# Designing a minibinder for GTP cyclohydrolase 1

A loop tyrosine, touched by three consecutive binder residues, marks this site on GTP cyclohydrolase 1 from Xylella fastidiosa. Nearby lie a strand with backbone available for pairing and several nonpolar side chains.

Target sequence: MDHSKQQNASITQAQAEEAVRTLLRWAGEDPTREGLLDTPRRVVEAYGDWFSGYREDPHDYLQRTFEEISCYDEMIVLRNITYESHCEHHMAPIIGKVHVGYLPNGKVVGISKLARVVESYARRFQIQEKMTAQIAACIQDTLTPRGVGVVIEGAHACMTTRGIHKRGVSMVTSKMLGTFREDARTRAEFLQFIEVGTNVIDL

Starting binder sequence: GSGLKNMTAIMKFDGRSVVFAKDAKSFDEFYKREKKRFKKQDPDFDFDKFWNKHKEFIKKYWDNL

The two are predicted to dock like this:
């Protein structure tokens, strides 16, 4: 969507701040209390950063590649791309790591560009499985690699606050495309490089 | 340390892994770090021969991190 047009035409900052005051009252607080006077403004301003992904197209970050005479044809693995997101179910924070592997087919990008793709999808209300697929699809569509694998480990605050027994539990999701899906040896090599604590690697 | 080496790229050359990170202030510091890491794993490995063989690609990738 065209975020610049929709946001400017639809919702004012004052309206967003009043919604925060309403939620504070719903929670049992007094938004006129000195400690909360600036909270609505701070929350609304923080949303600009936390959800900046809605104003971006992540495919743009992967348009500039280096395709030199290099014939590099081995797996490139990017590990420990940290992210912060929010779960769409209760708007609760998610903190985690993304690992990416791809077998290039003429197009290679540096770490920073892939980190920008991850950040762009993360700065939205998300479902971890959906985000995993979105990142994999973005890489597939732009770099046209022989294969791509994406693994995400996420710690979800909503899981700890809904009576889930263990703090620090990580949800692991994966998406494998092309040779990463079709060739078990390629997939095993990728998983070896990332050595994730492994309740589930979902194919 | 936290955040220190959170994000890395790993690429193989002749079956050996080079670990790229944005923790080095220069390519020379990156060279020294990888040399130290390789020597820890195999003290008799001729790292400089390996590095000079692949340096053009390694440098280009490092410059575009």
């Amino acid at each position: 969507m065209d975020h610049s047009k929709q946001q400017n035409a639809s919702i004012t900052q004052a309206q967003a701040e009043e919604a925060v005051r309403t939620l504070l009252r719903w929670a049992g607080e007094d938004p006129t209390r000195e400690g909360l006077l600036d909270t609505p403004r701070r929350v609304v301003e923080a949303y600009g950063d936390w959800f900046s992904g809605y104003r971006e197209d992540p495919h743009d970050y992967l348009q500039r590649t280096f395709e030199e005479i290099s014939c590099y044809d081995e797996m490139i693995v990017l590990r420990n791309i940290t992210y912060e997101s929010h779960c769409e179910h209760h708007m609760a924070p998610i903190i985690g790591k993304v690992h990416v592997g791809y077998l290039p087919n003429g197009k290679v990008v540096g770490i920073s560009k892939l980190a920008r793709v991850v950040e762009s999808y993360a700065r939205r209300f998300q479902i971890q499985e959906k985000m995993t697929a979105q990142i994999a699809a973005c890489i597939q569509d732009t770099l046209t690699p022989r294969g791509v694998g994406v693994v995400i480990e996420g710690a979800h605050a909503c899981m700890t606050t809904r009576g889930i027994h263990k703090r620090g539990v990580s949800m692991v999701t994966s998406k494998m495309l092309g040779t990463f899906r079709e060739d078990a040896r390629t997939r095993a090599e990728f998983l070896q490089f990332i050595e994730v604590g492994t309740n589930v690697i979902d194919l | 340390g936290s955040g220190l080496k959170n994000m890395t790229a790993i690429m193989k050359f002749d079956g050996r892994s080079v670990v790229f990170a944005k923790d080095a202030k220069s390519f020379d510091e990156f060279y020294k770090r990888e040399k130290k890491r390789f020597k820890k794993q195999d003290p008799d490995f001729d790292f400089d021969k390996f590095w000079n063989k692949h340096k053009e690609f390694i440098k280009k990738y490092w410059d575009n991190l």

Every structure and every shift in binding described here comes from computation, not experiment.

The starting binder lays its first strand along target V77 and R79, while its second helix and tail reach F66, I111 and S112. Below, residues numbered up to 65 are the binder's, and higher numbers are the target's. Each round mutates the current lead, the best design so far.

## Round 1: M11I + Y61Q

Strand residue M11 rests on target Y72 and I76, while helix residue Y61 touches F66, V108 and G110 and hydrogen-bonds to the V109 backbone. What happens with isoleucine and glutamine in their places?

Prediction: The design ranks about the same, and the lead stands. I11 adds a contact with I111, and Q61 touches F66 and I111 while bonding to the V109 and I111 backbones. These gains may offset the lost aromatic ring.

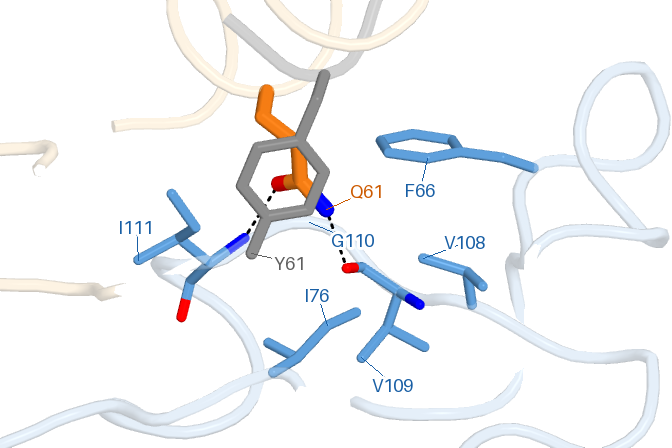
Y61Q near target F66, V109 and I111, with the old side chain gray, the new one orange and target residues blue. Dashes in these pictures mark polar contacts in a single prediction; the text follows the consensus of the predictions, so the two can differ.

## Round 2: K60R + L65I

Helix residue K60 forms a salt bridge with target E68, and terminal L65 makes backbone hydrogen bonds with I111 and S112. How do two conservative mutations fare here?

Prediction: The design ranks far worse and is dropped. R60 keeps the bridge and touches I69, but I65 loses the backbone bond to I111, and binder K22 lets go of S112. Isoleucine's branching near the backbone may distort the tail, though neither mutation is tested alone.

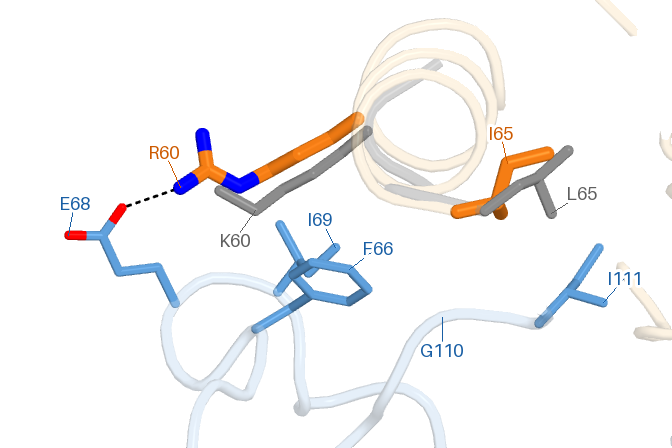
K60R and L65I beside target E68, I69 and I111.

## Round 3: G3S + M7A

In the opening loop, G3 has no lasting contact, and M7 lies against target I81, I111 and A115. What do serine and alanine do?

Prediction: The pair comes out ahead and becomes the current lead. S3 pairs its backbone with T82, A7 touches only I81, and binder L4 reaches I111 and A115. A smaller residue 7 may let the loop settle along the target strand, but this round cannot separate the two mutations.

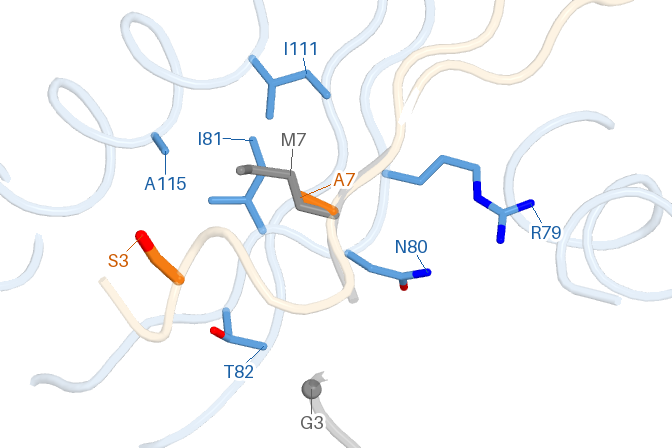
G3S and M7A near target I81, T82, I111 and A115.

## Round 4: T8E

Strand residue T8 holds target R79 only through the backbone. Does glutamate change the picture?

Prediction: Predicted affinity rises slightly, and T8E is carried forward. E8 keeps the backbone bond, lies along R79 and forms a salt bridge with it, while binder A9 gains L78. Opposite charges probably reinforce the strand pairing.

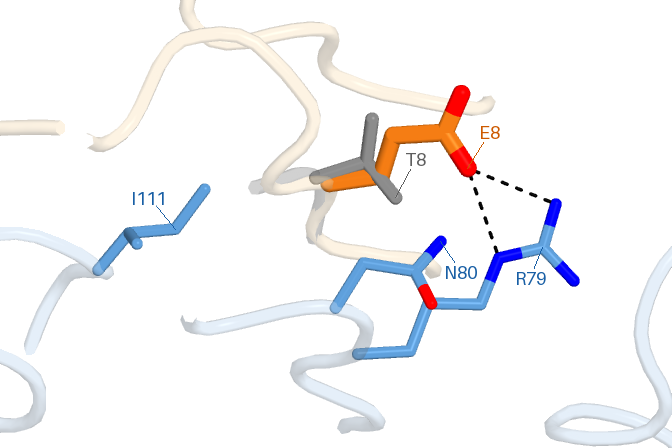
T8E beside target R79 and N80.

## Round 5: M11I + E56D

M11 sits against target Y72 and I76, whereas E56 in the second helix has no regular partner. What follows from branching one and shortening the other?

Prediction: The design is predicted to bind worse and is set aside. I11 keeps both partners and D56 gains none, but binder A9 loses L78 and Y61 loses I69. The altered shape at position 11 may disturb the surrounding fit.

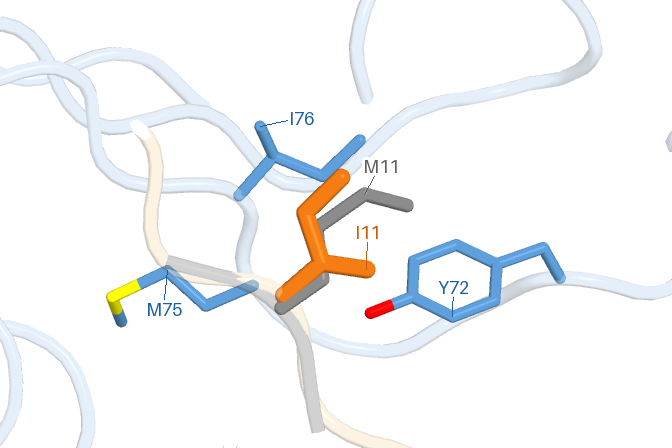
M11I against target Y72 and I76.

## Round 6: L4S + M11I

Loop residue L4 touches target A115. What if it becomes serine while isoleucine again replaces M11 at Y72 and I76?

Prediction: The ranking hardly moves, so the lead stays. S4 only grazes I111 and A115, and I11 retains methionine's partners. Both mutations could be neutral, or their effects could cancel.

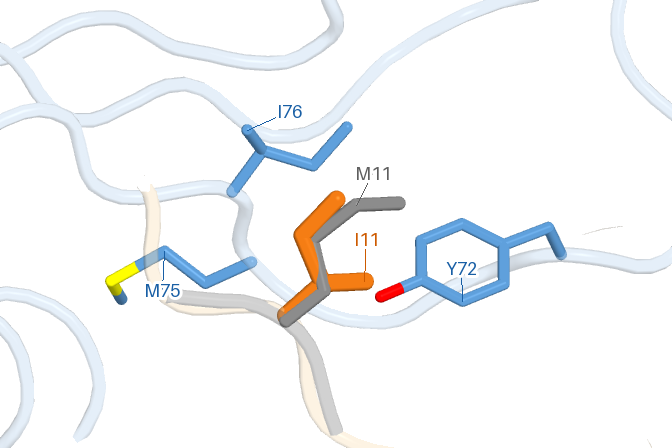
M11I with target Y72, M75 and I76.

## Round 7: A7M + E8T

A7 touches target I81, and E8 bridges to R79. What does restoring both starting residues do?

Prediction: Predicted affinity falls, and the lead keeps A7 and E8. M7 spreads over N80, I81, I111 and A115, while T8 has no salt bridge and binder L4 leaves A115. Methionine's wider reach apparently fails to make up for what is lost.

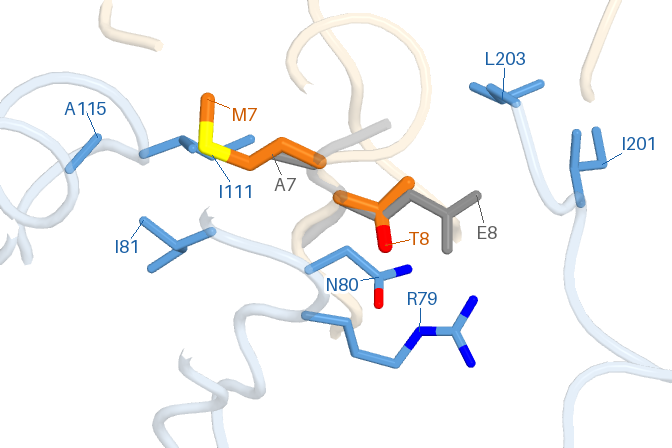
A7M and E8T near target R79, I81, I111 and A115.

## Round 8: M11I

How does isoleucine fare as the only mutation, replacing M11 against target Y72 and I76?

Prediction: It ranks worse, and M11 remains. I11 touches the same pair, yet binder A9 again loses L78 and Y61 loses I69. Flexible, unbranched methionine probably fits this spot better, which suggests that the accompanying mutations compensate in rounds 1 and 6.

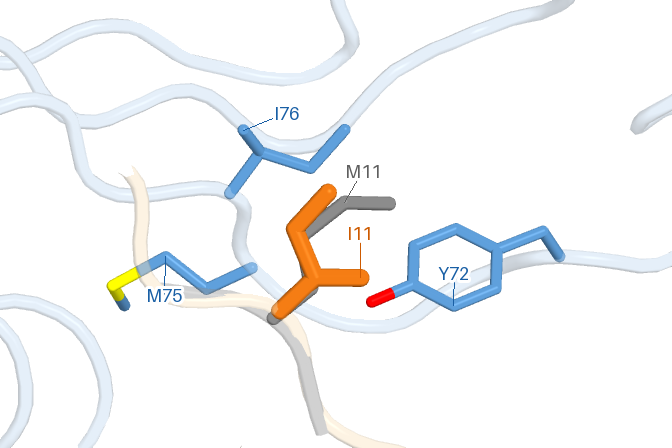
M11I beside target Y72, M75 and I76.

## Round 9: A7S + M11K

A7 meets target I81, and M11 meets Y72 and I76. What happens when both turn polar?

Prediction: By the model, this design is far less likely to bind, and it is discarded. S7 makes only glancing contacts, K11 keeps I76 but loses Y72, and binder K12 loses its backbone bond to Y72. Placing a charge against nonpolar surface is a likely cost, though serine may contribute too.

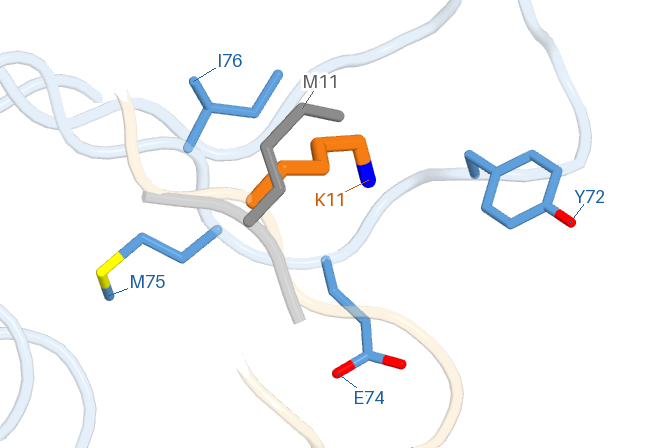
M11K near target Y72, E74 and I76.

## Round 10: E8T + Q41L

E8 pairs with target R79, while Q41 in the first helix just brushes I201 and D202. What comes of threonine and leucine here?

Prediction: The design comes out behind the current lead. L41 settles against I201, but T8 holds R79 by the backbone alone. A nonpolar contact near the end of the target chain seems not to repay the missing charge pair.

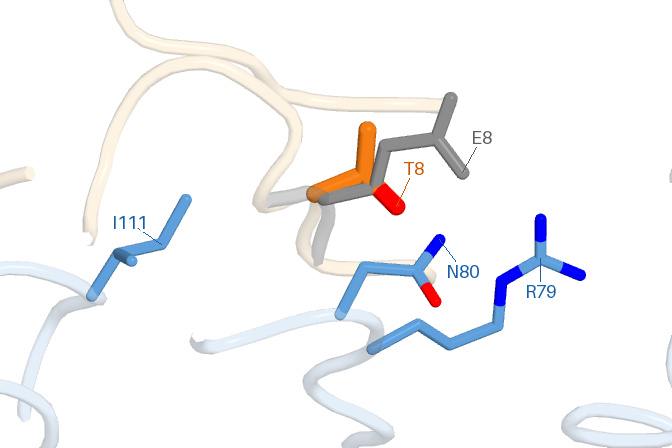
E8T beside target R79 and N80.

## Round 11: K12H + L65M

Strand residue K12 bonds to target Y72 through its backbone and bridges to E189, and L65 holds I111 and S112. How do histidine and methionine compare?

Prediction: They rank slightly worse and are not kept. H12 retains the Y72 bond, touches E74, M75 and F193, and bonds to the M75 backbone, but lacks the salt bridge. M65 loses the backbone bond to I111. Either loss could explain the dip.

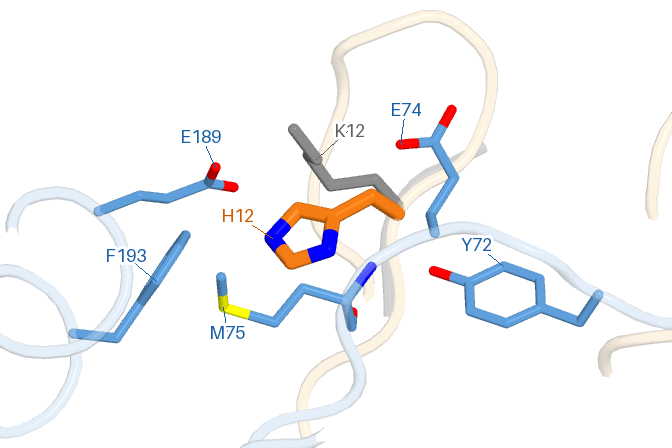
K12H among target E74, M75, E189 and F193.

## Round 12: S2N + E8T

Loop residue S2 scarcely reaches target T82, and E8 bridges to R79. What results from asparagine and threonine?

Prediction: Predicted affinity is essentially unchanged, as is the lead. N2 makes a backbone hydrogen bond to T82, and T8 adds a hydrogen bond to R79 alongside its strand pairing. These may stand in for the salt bridge.

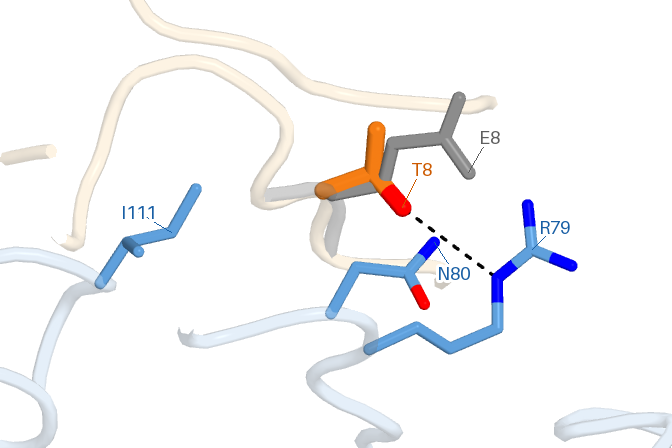
E8T with target R79, N80 and I111.

## Round 13: L4S + D23S

L4 leans on target A115, while D23, in another loop, makes no consistent contact. What if both become serine?

Prediction: The design ranks slightly better and takes over as the current lead. S4 skims I111 and A115, S23 stays unengaged, and binder A7 now reaches I111. Removing leucine may make room for A7, but the contacts reveal no role for D23S.

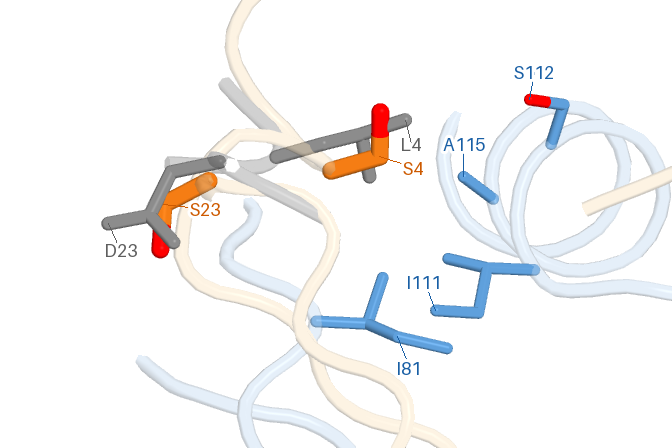
L4S and D23S, with target I81, I111 and A115.

## Round 14: Y61A + N64L

In the second helix, Y61 contacts target F66, I69 and V108 through G110 and bonds to the V109 backbone, while N64 touches F66. What is the effect of alanine and leucine?

Prediction: The pair is predicted to bind worse, so the lead holds. A61 has no stable contact, and L64 touches F66 and I69. Leucine at the next helical turn probably cannot replace tyrosine's broad ring and hydrogen bond.

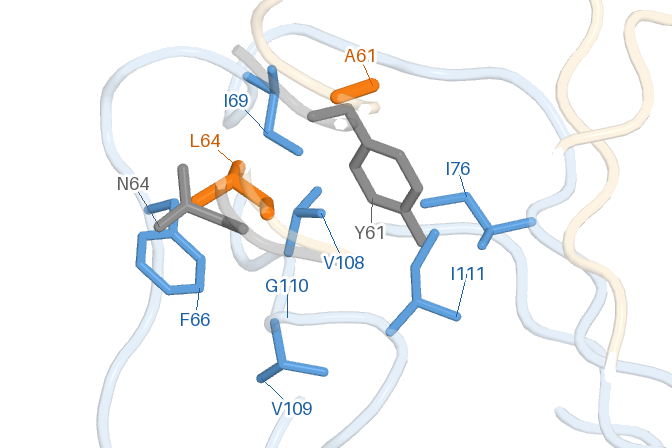
Y61A and N64L near target F66, I69 and V109.

## Round 15: K22Q + F57I

Loop residue K22 hydrogen-bonds to target S112, and helix residue F57 lies against I69 and Y72. How do glutamine and isoleucine perform?

Prediction: They finish about level with the lead and are not adopted. Q22 touches I111, I57 keeps only I69, and binder K60 gains a salt bridge with E68. Small gains and losses may balance.

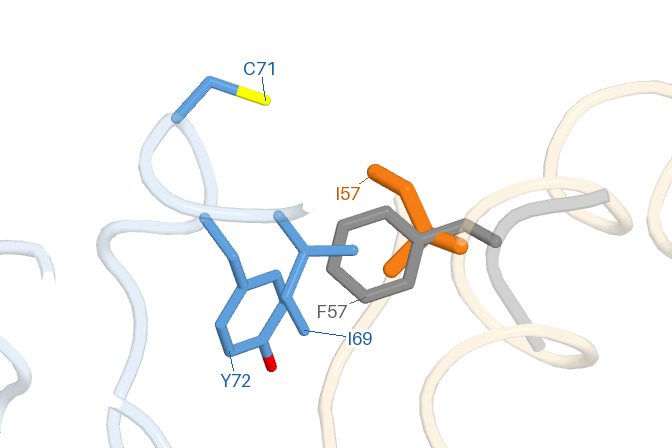
F57I beside target I69, C71 and Y72.

## Round 16: E8T

E8 lies along target R79 and pairs with its charge. What does threonine do there by itself?

Prediction: Predicted affinity falls slightly, and E8 stays. T8 preserves only the backbone bond, and binder A9 loses L78. This mirrors round 4 and points to a modest benefit from glutamate's length and charge.

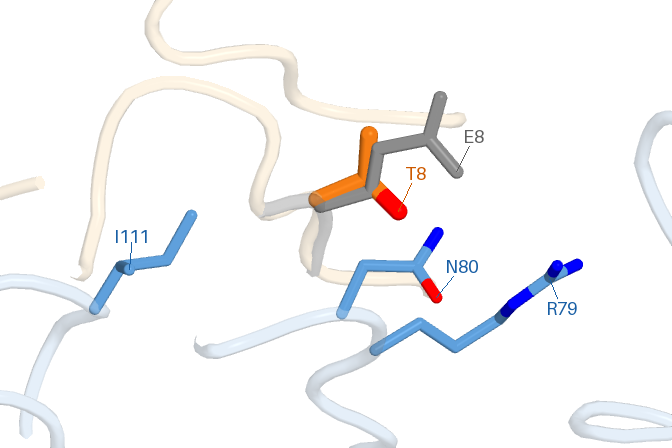
E8T next to target R79 and N80.

## Round 17: A7M + E8T

A7 now touches both target I81 and I111, and E8 still bridges to R79. How do the starting residues fare in this lead?

Prediction: The design comes out far behind and is rejected. M7 covers N80, I81, I111 and A115, and T8 hydrogen-bonds to R79, but binder S3 loses its backbone pairing with T82 and A9 loses I111. Since E8T alone costs little, methionine appears mainly responsible, perhaps by crowding the loop.

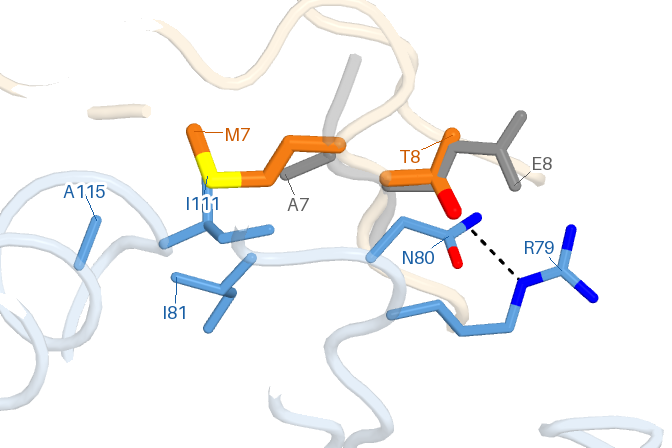
A7M and E8T among target R79, I81, I111 and A115.

## Round 18: I10L + K12R

On the strand, I10 pairs with target V77 and touches V77, R79 and F193, while K12 bridges to E74 and E189. Do their close chemical relatives behave differently?

Prediction: The ranking is much the same, leaving the lead in place. L10 keeps the backbone pairing and the R79 and F193 contacts, and R12 keeps both bridges. Chemical class seems to matter more here than exact shape.

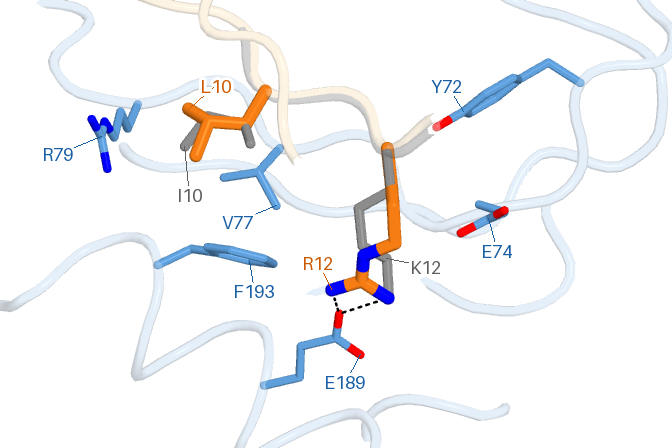
I10L and K12R near target E74, V77, E189 and F193.

## Round 19: S3G + E8T

S3 bonds to target T82 through its backbone, and E8 bridges to R79. What happens when both revert?

Prediction: The design roughly ties with the lead, which is retained. G3 makes the same backbone bonds, so serine's side chain appears dispensable. T8 gains a hydrogen bond to R79, which may soften the loss of the bridge.

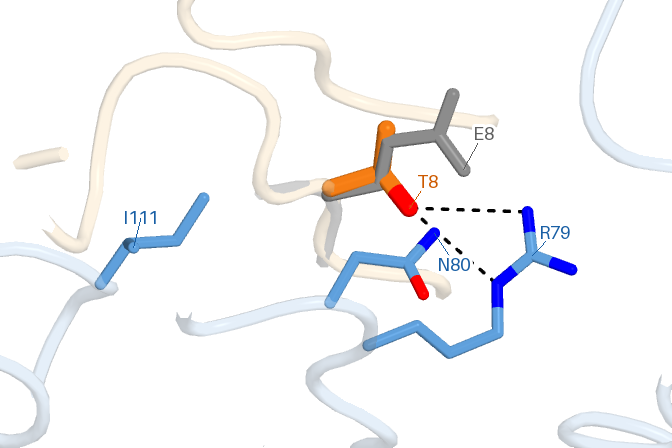
E8T near target R79, N80 and I111.

## Which design ranks best?

The lead from round 13 ranks best, carrying G3S + L4S + M7A + T8E + D23S. It is predicted to bind far better than the start, and its interface is modelled with confidence.

Final binder sequence: GSSSKNAEAIMKFDGRSVVFAKSAKSFDEFYKREKKRFKKQDPDFDFDKFWNKHKEFIKKYWDNL

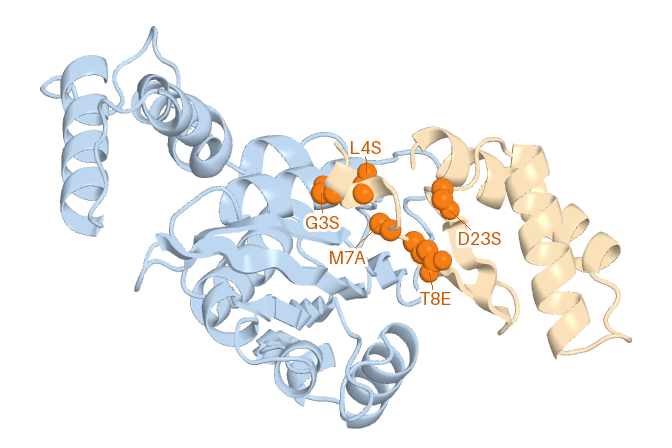
The final complex, with the target pale blue, the binder pale orange and side chains that differ from the start as orange spheres.

## What does this target want from a binder?

The predictions favor a framework of backbone hydrogen bonds, from binder positions 3, 8, 10 and 12 to target T82, R79, V77 and Y72, and from terminal L65 to I111 and S112.

Along the loop and strand, they favor small alanine at 7, glutamate at 8 for a modest gain opposite R79, an aliphatic residue at 10, methionine at 11 against Y72 and I76, and a positive charge at 12 facing E74 and E189. On the helix, position 61 appears to need a side chain that both touches F66 and hydrogen-bonds to the V109 backbone.

They disfavor methionine at 7 and isoleucine at 11. Lysine at 11, alanine at 61 and replacements for L65 also look best avoided, although that evidence comes only from paired mutations.